Target, a DUF4913 domain-containing protein from Streptomyces: MLYLGGHDYEDALFQLVEWTHNVLLPVYGREVTSTALWCSRWWEHPEAVAQLHGLWLAWAELSNPAQDMTGPAAWHRDFLGPVMATLRDPMGPFAGCKPGNHRPKDVPQMESPFVAADG
Starting binder, a nanobody: QVQLQESGGGLVQAGDSLRLSCAASGRTSRIYAVGWFRQAPGKEREFVAGIELDDGSTHYADFVKGRFTISRDNVKNTVYLQMNSLKPEDTAVYYCAALVTPFYVSRAKHFKYWGQGTQVTVSS

Backbone model:
């Protein structure tokens, strides 16, 4: 979904927020601690959006046992576990966020691959 | 599960003021934000103003330009839209709506519950 812009992005993000808050977090959410982070405004972190969008797509693919009876187990092992571990990591996408205090992250400096000609 | 009722519309002259009310009933604890939208004949519904009920944060469309103020009364479960310096182009049916998902307050399609609307007509 990060390839979307404007209202298309906002509408897709709204649907992801609905799935996350109504399906994912009521079952798999945990208390926020200094060693297991979660930003209450997570949709303002593009890395979290990308990770949760992928998790949601994997849910759609793997949650129907008529397609694959082992799909739900694979989702937990291969996608839910790693994604939530990444998001909760104190060094992860939510680093610096505190309950009620969203902190946008700084982007690393990117230098040109072309060397400027010094006079 | 949530019912919204607008009131306060009417016919006024350009430059006048009106105050709209949106009374909420039912499962009002589910409401994250209340928004005002308007729809003129032949046009799509557009955002006017919104208020988040947790911290009172307010949001306004650019065309408002400080003329309208949104506020709330938590005791009465009522949200108000004070409309000052009204112009003929403000003529529309005004709707209040409830957002039940924490998210940005701007797009009508994200609001789940809607009032039936109240007509505001501004003569030149």
């Amino acid at each position: 979904m990060l390839y979307l812009g404007g209202h298309d992005y906002e509408d897709a993000l709204f649907q992801l927020v609905e799935w996350t808050h109504n399906v994912l977090l009521p079952v798999y959410g945990r208390e926020v601690t200094s060693t297991a982070l979660w930003c209450s405004r997570w949709w303002e972190h593009p890395e979290a959006v990308a990770q949760l969008h992928g998790l949601w797509l994997a849910w759609a693919e793997l949650s129907n046992p008529a397609q694959d009876m082992t799909g739900p187990a694979a989702w937990h092992r291969d996608f839910l576990g790693p994604v939530m571990a990444t998001l909760r990591d104190p060094m992860g996408p939510f680093a610096g966020c505190k309950p009620g205090n969203h902190r946008p992250k700084d982007v690393p400096q990117m230098e040109s691959p072309f060397v400027a000609a010094d006079g | 599960q949530v019912q919204l009722q607008e009131s306060g519309g009417g016919l006024v002259q350009a430059g006048d003021s009106l105050r709209l009310s949106c009374a909420a009933s039912g499962r009002t604890s589910r409401i994250y934000a209340v928004g005002w939208f308007r729809q003129a004949p032949g046009k799509e519904r557009e955002f006017v103003a919104g208020i988040e009920l947790d911290d009172g944060s307010t949001h306004y469309a650019d065309f408002v330009k400080g003329r309208f103020t949104i506020s709330r009364d938590n005791v009465k479960n009522t949200v108000y839209l004070q409309m000052n310096s009204l112009k003929p182009e403000d003529t529309a049916v005004y709707y209040c709506a409830a957002l039940v998902t924490p998210f940005y307050v701007s797009r009508a399609k994200h609001f789940k519950y809607w009032g039936q609307g109240t007509q505001v007509t501004v003569s030149s």

The nanobody met the target mainly through its long third loop, CDR3, pressed against a target helix. That helix offers greasy residues (Leu13, Phe14, Val17) beside acidic ones (Glu10, Asp11, Glu18), with His7 at one end and Trp43 and Glu44 nearby on another helix. In the starting design, the binder's Phe103 filled the greasy patch, while Arg107 and Lys109 formed salt bridges with Asp11. Residues are numbered sequentially along each chain.

Structures and outcomes alike were computed, by asking a structure prediction model how convincing each interface looked; nothing was measured, and whether any of these designs really binds is unknown.

The first variant carried p.Leu99Asp and p.Phe103Leu, both in CDR3. It was predicted to stick to the target worse than the starting design, which stayed the best so far. Leu99 had rested on Phe14, and Phe103 had touched Glu10, Leu13, Phe14 and Val17. The model no longer placed either new side chain with confidence. A likely reason is that aspartate's charge suits aromatic Phe14 poorly, though the smaller Leu103 may have contributed.

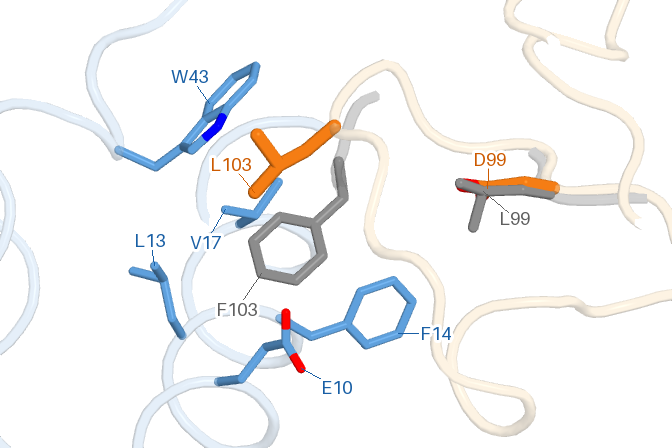
Close-up of p.Phe103Leu and p.Leu99Asp laid onto the earlier pose, with old side chains gray, new ones orange and the target's Glu10, Leu13, Phe14, Val17 and Trp43 blue. Only one of the repeated predictions is pictured each time, with dashes for its possible hydrogen bonds; a bond that most other predictions lack is treated as absent in the text.

Next came p.Pro102Arg, p.Phe103Ala, p.Tyr104Ser and p.Arg107Phe. Relative to the best design so far, this variant probably binds far worse, so it was dropped. Tyr104 had packed against Trp43 and Glu44 and hydrogen-bonded to Glu44; Arg107 had packed on His7 and paired with Asp11; Pro102 had only brushed Val17, His21 and Trp43. No reliable placement survived. The swaps removed aromatic bulk and a positive charge together, which may explain the size of the drop.

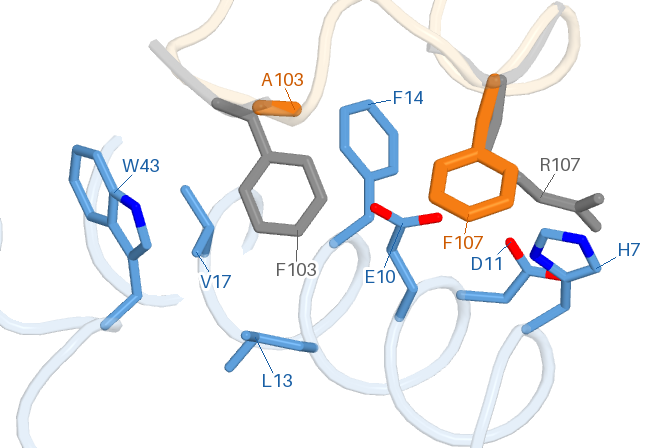
Close-up of p.Phe103Ala and p.Arg107Phe laid onto the earlier pose, beside the target's His7, Glu10, Asp11, Leu13, Phe14, Val17 and Trp43.

Another variant paired p.Phe103Ala with p.Lys109Gln. The computed result was far weaker binding to the target, and the starting design remained the reference. Lys109 had packed on Asp11 and formed a salt bridge with it. Glutamine is polar but uncharged, so it cannot replace that bridge, and alanine is much smaller than phenylalanine. Either loss could matter; the pair cannot be separated.

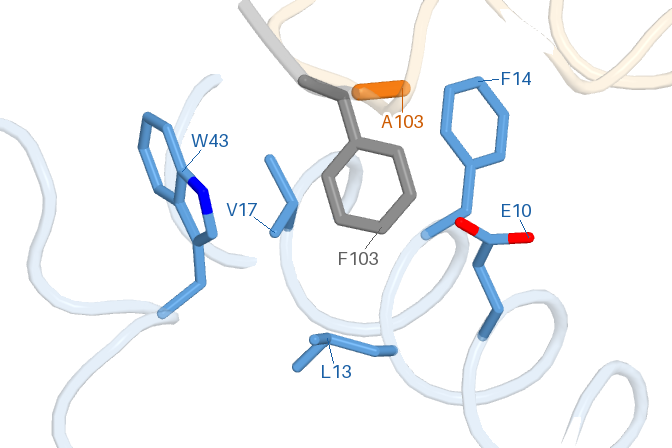
Close-up of p.Phe103Ala laid onto the earlier pose, facing the target's Glu10, Leu13, Phe14, Val17 and Trp43.

With p.Thr101Val and p.Pro102Lys, the complex was expected to form much less readily, and the variant was set aside. Thr101 had packed on Phe14 and Glu18 and hydrogen-bonded to Glu18. Valine is similar in size but cannot make that hydrogen bond, a plausible part of the loss. Lys102 also brought a charge close to Val17 and Trp43, and the model gave no trustworthy position for either residue.

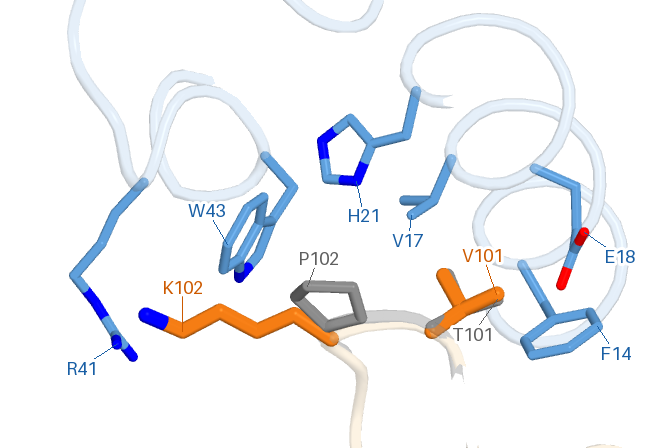
Close-up of p.Thr101Val and p.Pro102Lys near the target's Phe14, Val17, Glu18, His21, Arg41 and Trp43.

Carrying p.Tyr104Phe and p.Ser106His, the binder was predicted to bind about as well as the best design so far, which was kept. Phe104 still packed on Trp43 and Glu44 but lost tyrosine's hydrogen bond to Glu44. Ser106 had merely grazed Glu10; His106 hydrogen-bonded to it. One polar contact gained for one lost may account for the balance.

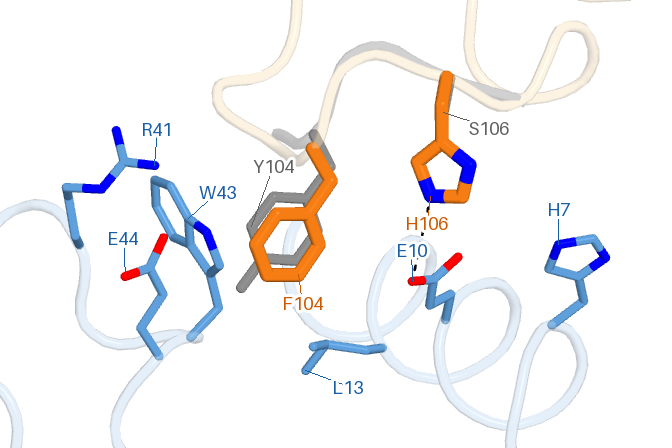
Close-up of p.Tyr104Phe and p.Ser106His with the target's His7, Glu10, Leu13, Arg41, Trp43 and Glu44.

The variant with p.Phe103Ser and p.Arg107Tyr was predicted to stick to the target far worse than the best design so far, and went no further. Serine is small and polar where Phe103 had covered Leu13, Phe14 and Val17. Tyr107 keeps bulk but lacks the charge that had paired with Asp11. Those mismatches probably weakened the interface, whose new contacts could not be assigned.

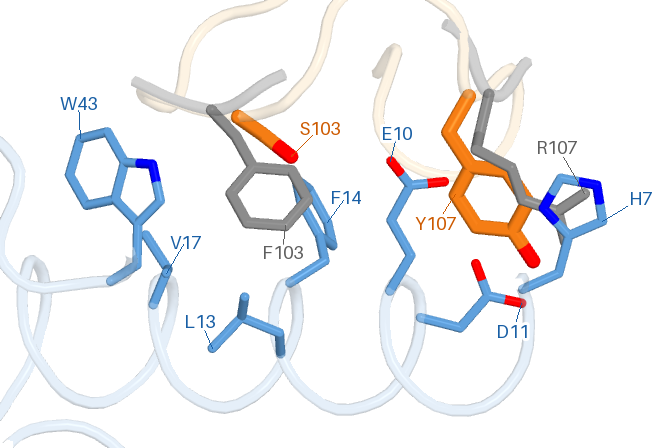
Close-up of p.Phe103Ser and p.Arg107Tyr laid onto the earlier pose, with the target's His7, Glu10, Asp11, Leu13, Phe14, Val17 and Trp43.

Then p.Ser106Met was combined with p.His110Phe. Relative to the best design so far, this one probably binds far worse, and the reference did not change. His110 had packed on Phe14 while hydrogen-bonding to Asp11. Phenylalanine retains an aromatic ring but cannot hydrogen-bond through it to Asp11, which may be the main cost. Methionine's contribution, beside Glu10, is unresolved.

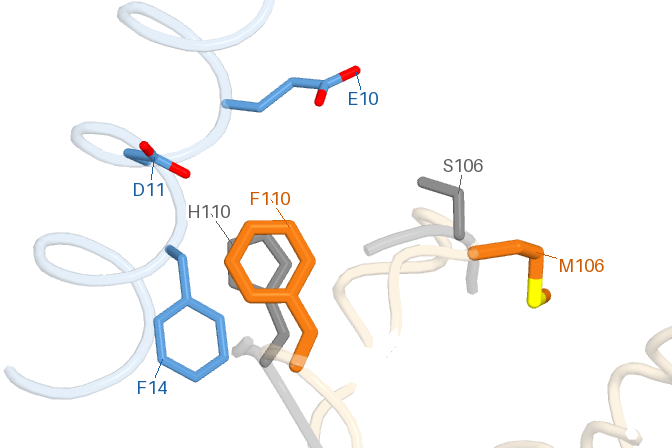
Close-up of p.His110Phe and p.Ser106Met around the target's Glu10, Asp11 and Phe14.

A broader variant carried p.Phe103Trp, p.Tyr104Lys, p.Arg107Tyr and p.His110Tyr. Far weaker binding to the target was computed for it, and it was abandoned. Trp103 was larger than the phenylalanine it replaced, and Lys104 put a charge where an aromatic ring had packed on Trp43. Losing Arg107's charge opposite Asp11 is another likely factor, but no single mutation can be blamed.

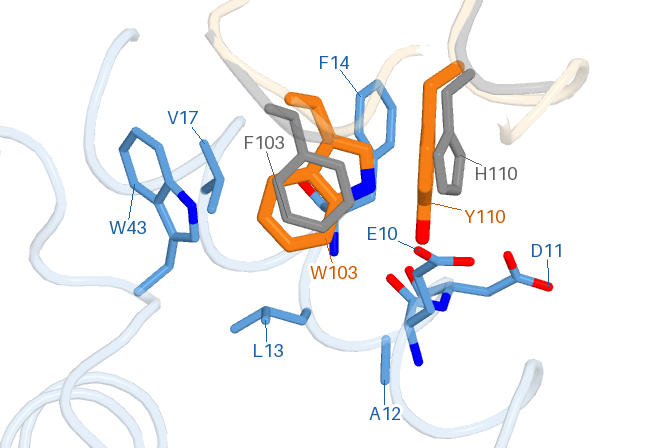
Close-up of p.Phe103Trp and p.His110Tyr laid onto the earlier pose, among the target's Glu10, Asp11, Ala12, Leu13, Phe14, Val17 and Trp43.

Four mutations came next: p.Pro102Thr, p.Tyr104His, p.Ser106His and p.Arg107Tyr. The complex was predicted to form much less readily, so the starting design still led. His106 had earlier gained a hydrogen bond to Glu10, but here it had no dependable placement. The lost salt bridge between Arg107 and Asp11 is a reasonable suspect, with the other changes possibly adding to it.

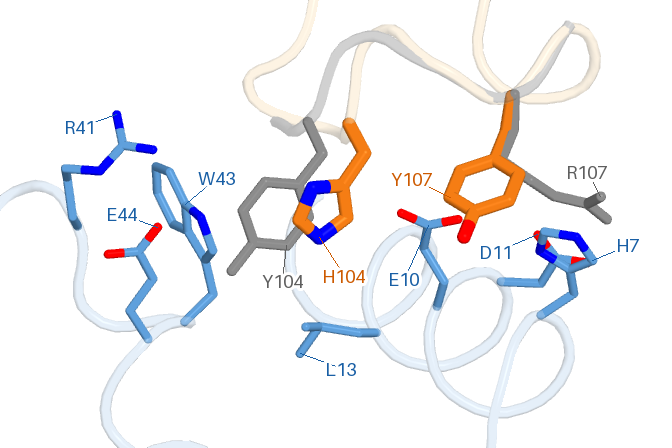
Close-up of p.Tyr104His and p.Arg107Tyr laid onto the earlier pose, with the target's His7, Glu10, Asp11, Leu13, Arg41, Trp43 and Glu44.

Carrying p.Pro102Gly and p.His110Tyr, the binder was predicted to bind far worse than the best design so far, and was not kept. Glycine has no side chain to touch Val17, His21 or Trp43, and tyrosine is larger than the histidine that had met Asp11 and Phe14. Either change in size might have disturbed the fit.

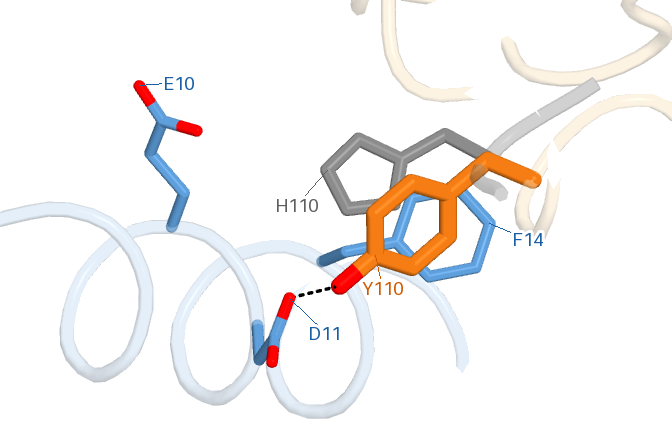
Close-up of p.His110Tyr against the target's Glu10, Asp11 and Phe14.

The following variant joined p.Ser57Ile, in CDR2, to p.Phe103Pro. It was predicted to stick to the target better than the starting design, and became the new best. Pro103 touched Leu13 and Trp43, fewer residues than Phe103 had. Elsewhere, Thr101 gained Val17, Pro102 settled on Val17 and Trp43, and Leu99 let go of Phe14. Proline's compact, nonpolar ring may suit this rearranged surface. Residue 57 had no steady target contact before or after, so its share is unknown.

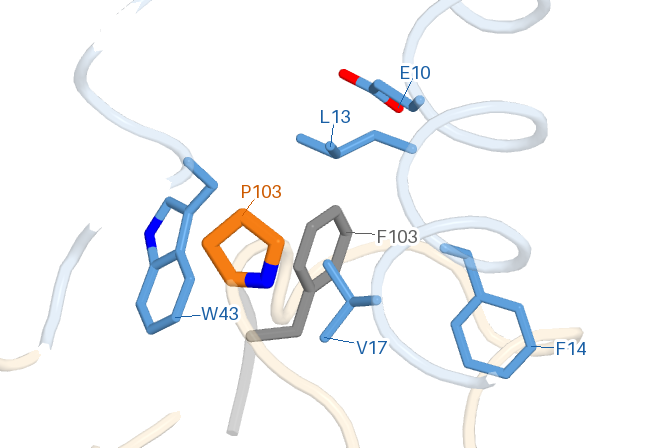
Close-up of p.Phe103Pro with the target's Glu10, Leu13, Phe14, Val17 and Trp43.

On that new background came p.Pro103Arg and p.Lys109Phe. Relative to the best design so far, the variant probably binds far worse, and Pro103 and Lys109 were retained. Arginine placed a long, charged chain where proline had met Leu13 and Trp43, while phenylalanine gave up the salt bridge with Asp11. Both are poor chemical matches, a likely though unseparated explanation.

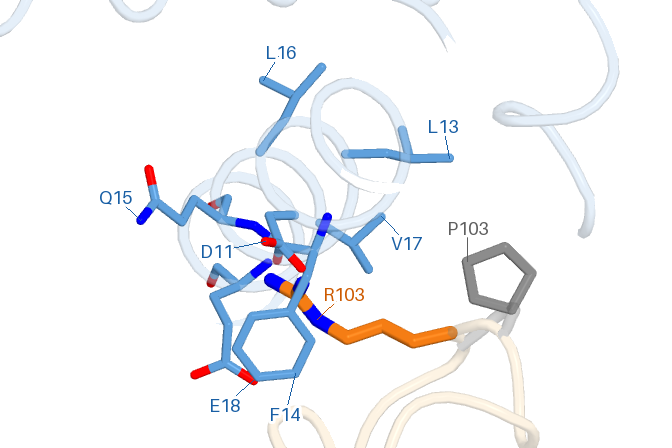
Close-up of p.Pro103Arg laid onto the earlier pose, near the target's Asp11, Leu13, Phe14, Gln15, Leu16, Val17 and Glu18.

Next were p.Val34Ile, in CDR1, and p.Ser106His. Tighter binding to the target was computed, and both mutations were carried forward. Ser106 had no steady contact in this background; His106 hydrogen-bonded to Glu10, and Arg107 now packed on Glu10 as well. Added polar contact with an acidic residue plausibly helped. Residue 34 touched nothing on the target either way, so the contacts do not reveal its part.

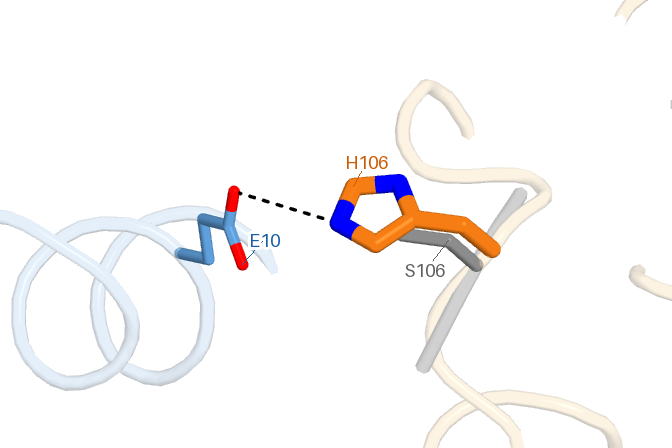
Close-up of p.Ser106His beside the target's Glu10.

The next variant combined p.Tyr32Phe in CDR1 with p.Tyr104Phe, p.Val105Leu and p.Phe111Tyr. Its complex with the target was predicted to form more readily than the previous best, and all four mutations were adopted. Tyr32 had only skimmed Arg41 and Trp43, whereas Phe32 packed on Trp43. Residue 104, which in this background sat on Glu10 and Leu13, added Tyr9 as phenylalanine. More aromatic contact may explain the gain. Residues 105 and 111 made no steady target contacts.

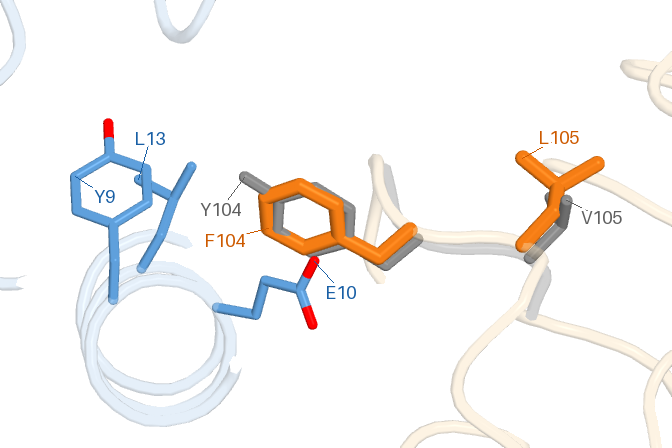
Close-up of p.Tyr104Phe and p.Val105Leu with the target's Tyr9, Glu10 and Leu13.

Another variant brought p.Phe104Lys, p.His106Lys, p.Lys109Tyr and p.His110Phe. Carrying them, the binder was predicted to bind far worse than the best design so far, which stood unchanged. Phe104's nonpolar packing, the hydrogen bonds of His106 and His110, and Lys109's salt bridge were all put at risk together. Removing the positive charge facing Asp11 probably hurt, but the blame cannot be divided.

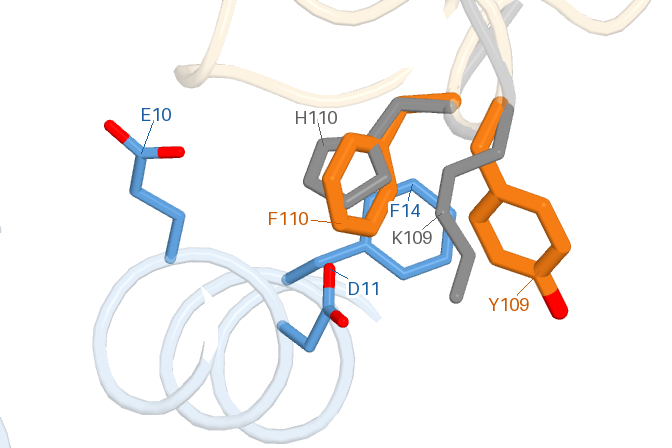
Close-up of p.Lys109Tyr and p.His110Phe laid onto the earlier pose, with the target's Glu10, Asp11 and Phe14.

The overall best was therefore the design with Phe32, Ile34, Ile57, Pro103, Phe104, Leu105, His106 and Tyr111, predicted to bind far better than the start: QVQLQESGGGLVQAGDSLRLSCAASGRTSRIFAIGWFRQAPGKEREFVAGIELDDGITHYADFVKGRFTISRDNVKNTVYLQMNSLKPEDTAVYYCAALVTPPFLHRAKHYKYWGQGTQVTVSS

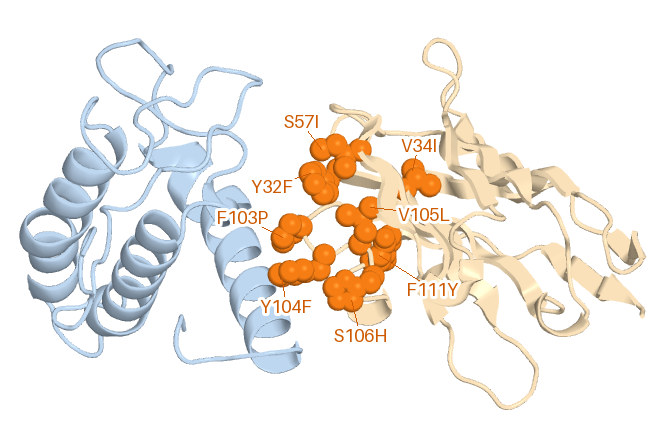
The whole final complex, with the target pale blue, the binder pale orange and the side chains that differ from the start shown as orange spheres.

For this target, the predictions favored a CDR3 that matched charge with charge and grease with grease. Arg107 and Lys109 faced Asp11, and every uncharged replacement tried there accompanied a large predicted loss, though always alongside other mutations. His110 is best left alone: phenylalanine and tyrosine both appeared only in losing combinations. Thr101, which hydrogen-bonded to Glu18, also looks worth keeping, on the evidence of one paired test.

Near Leu13, Val17 and Trp43, prolines at 102 and 103 were favored. Small, polar, charged or bulkier substitutes there appeared in variants predicted to be worse, again never alone. Position 104 favored an aromatic ring, with phenylalanine in the final design; serine, lysine and histidine fell in losing sets. Histidine at 106 could reach Glu10, but could not rescue a variant that lost other contacts. Phe32 offered a further aromatic contact with Trp43. In CDR2, Glu52 and Asp55 formed salt bridges with the target's Arg41 in the final model; neither was varied, so keeping them is a sensible precaution, not a tested rule.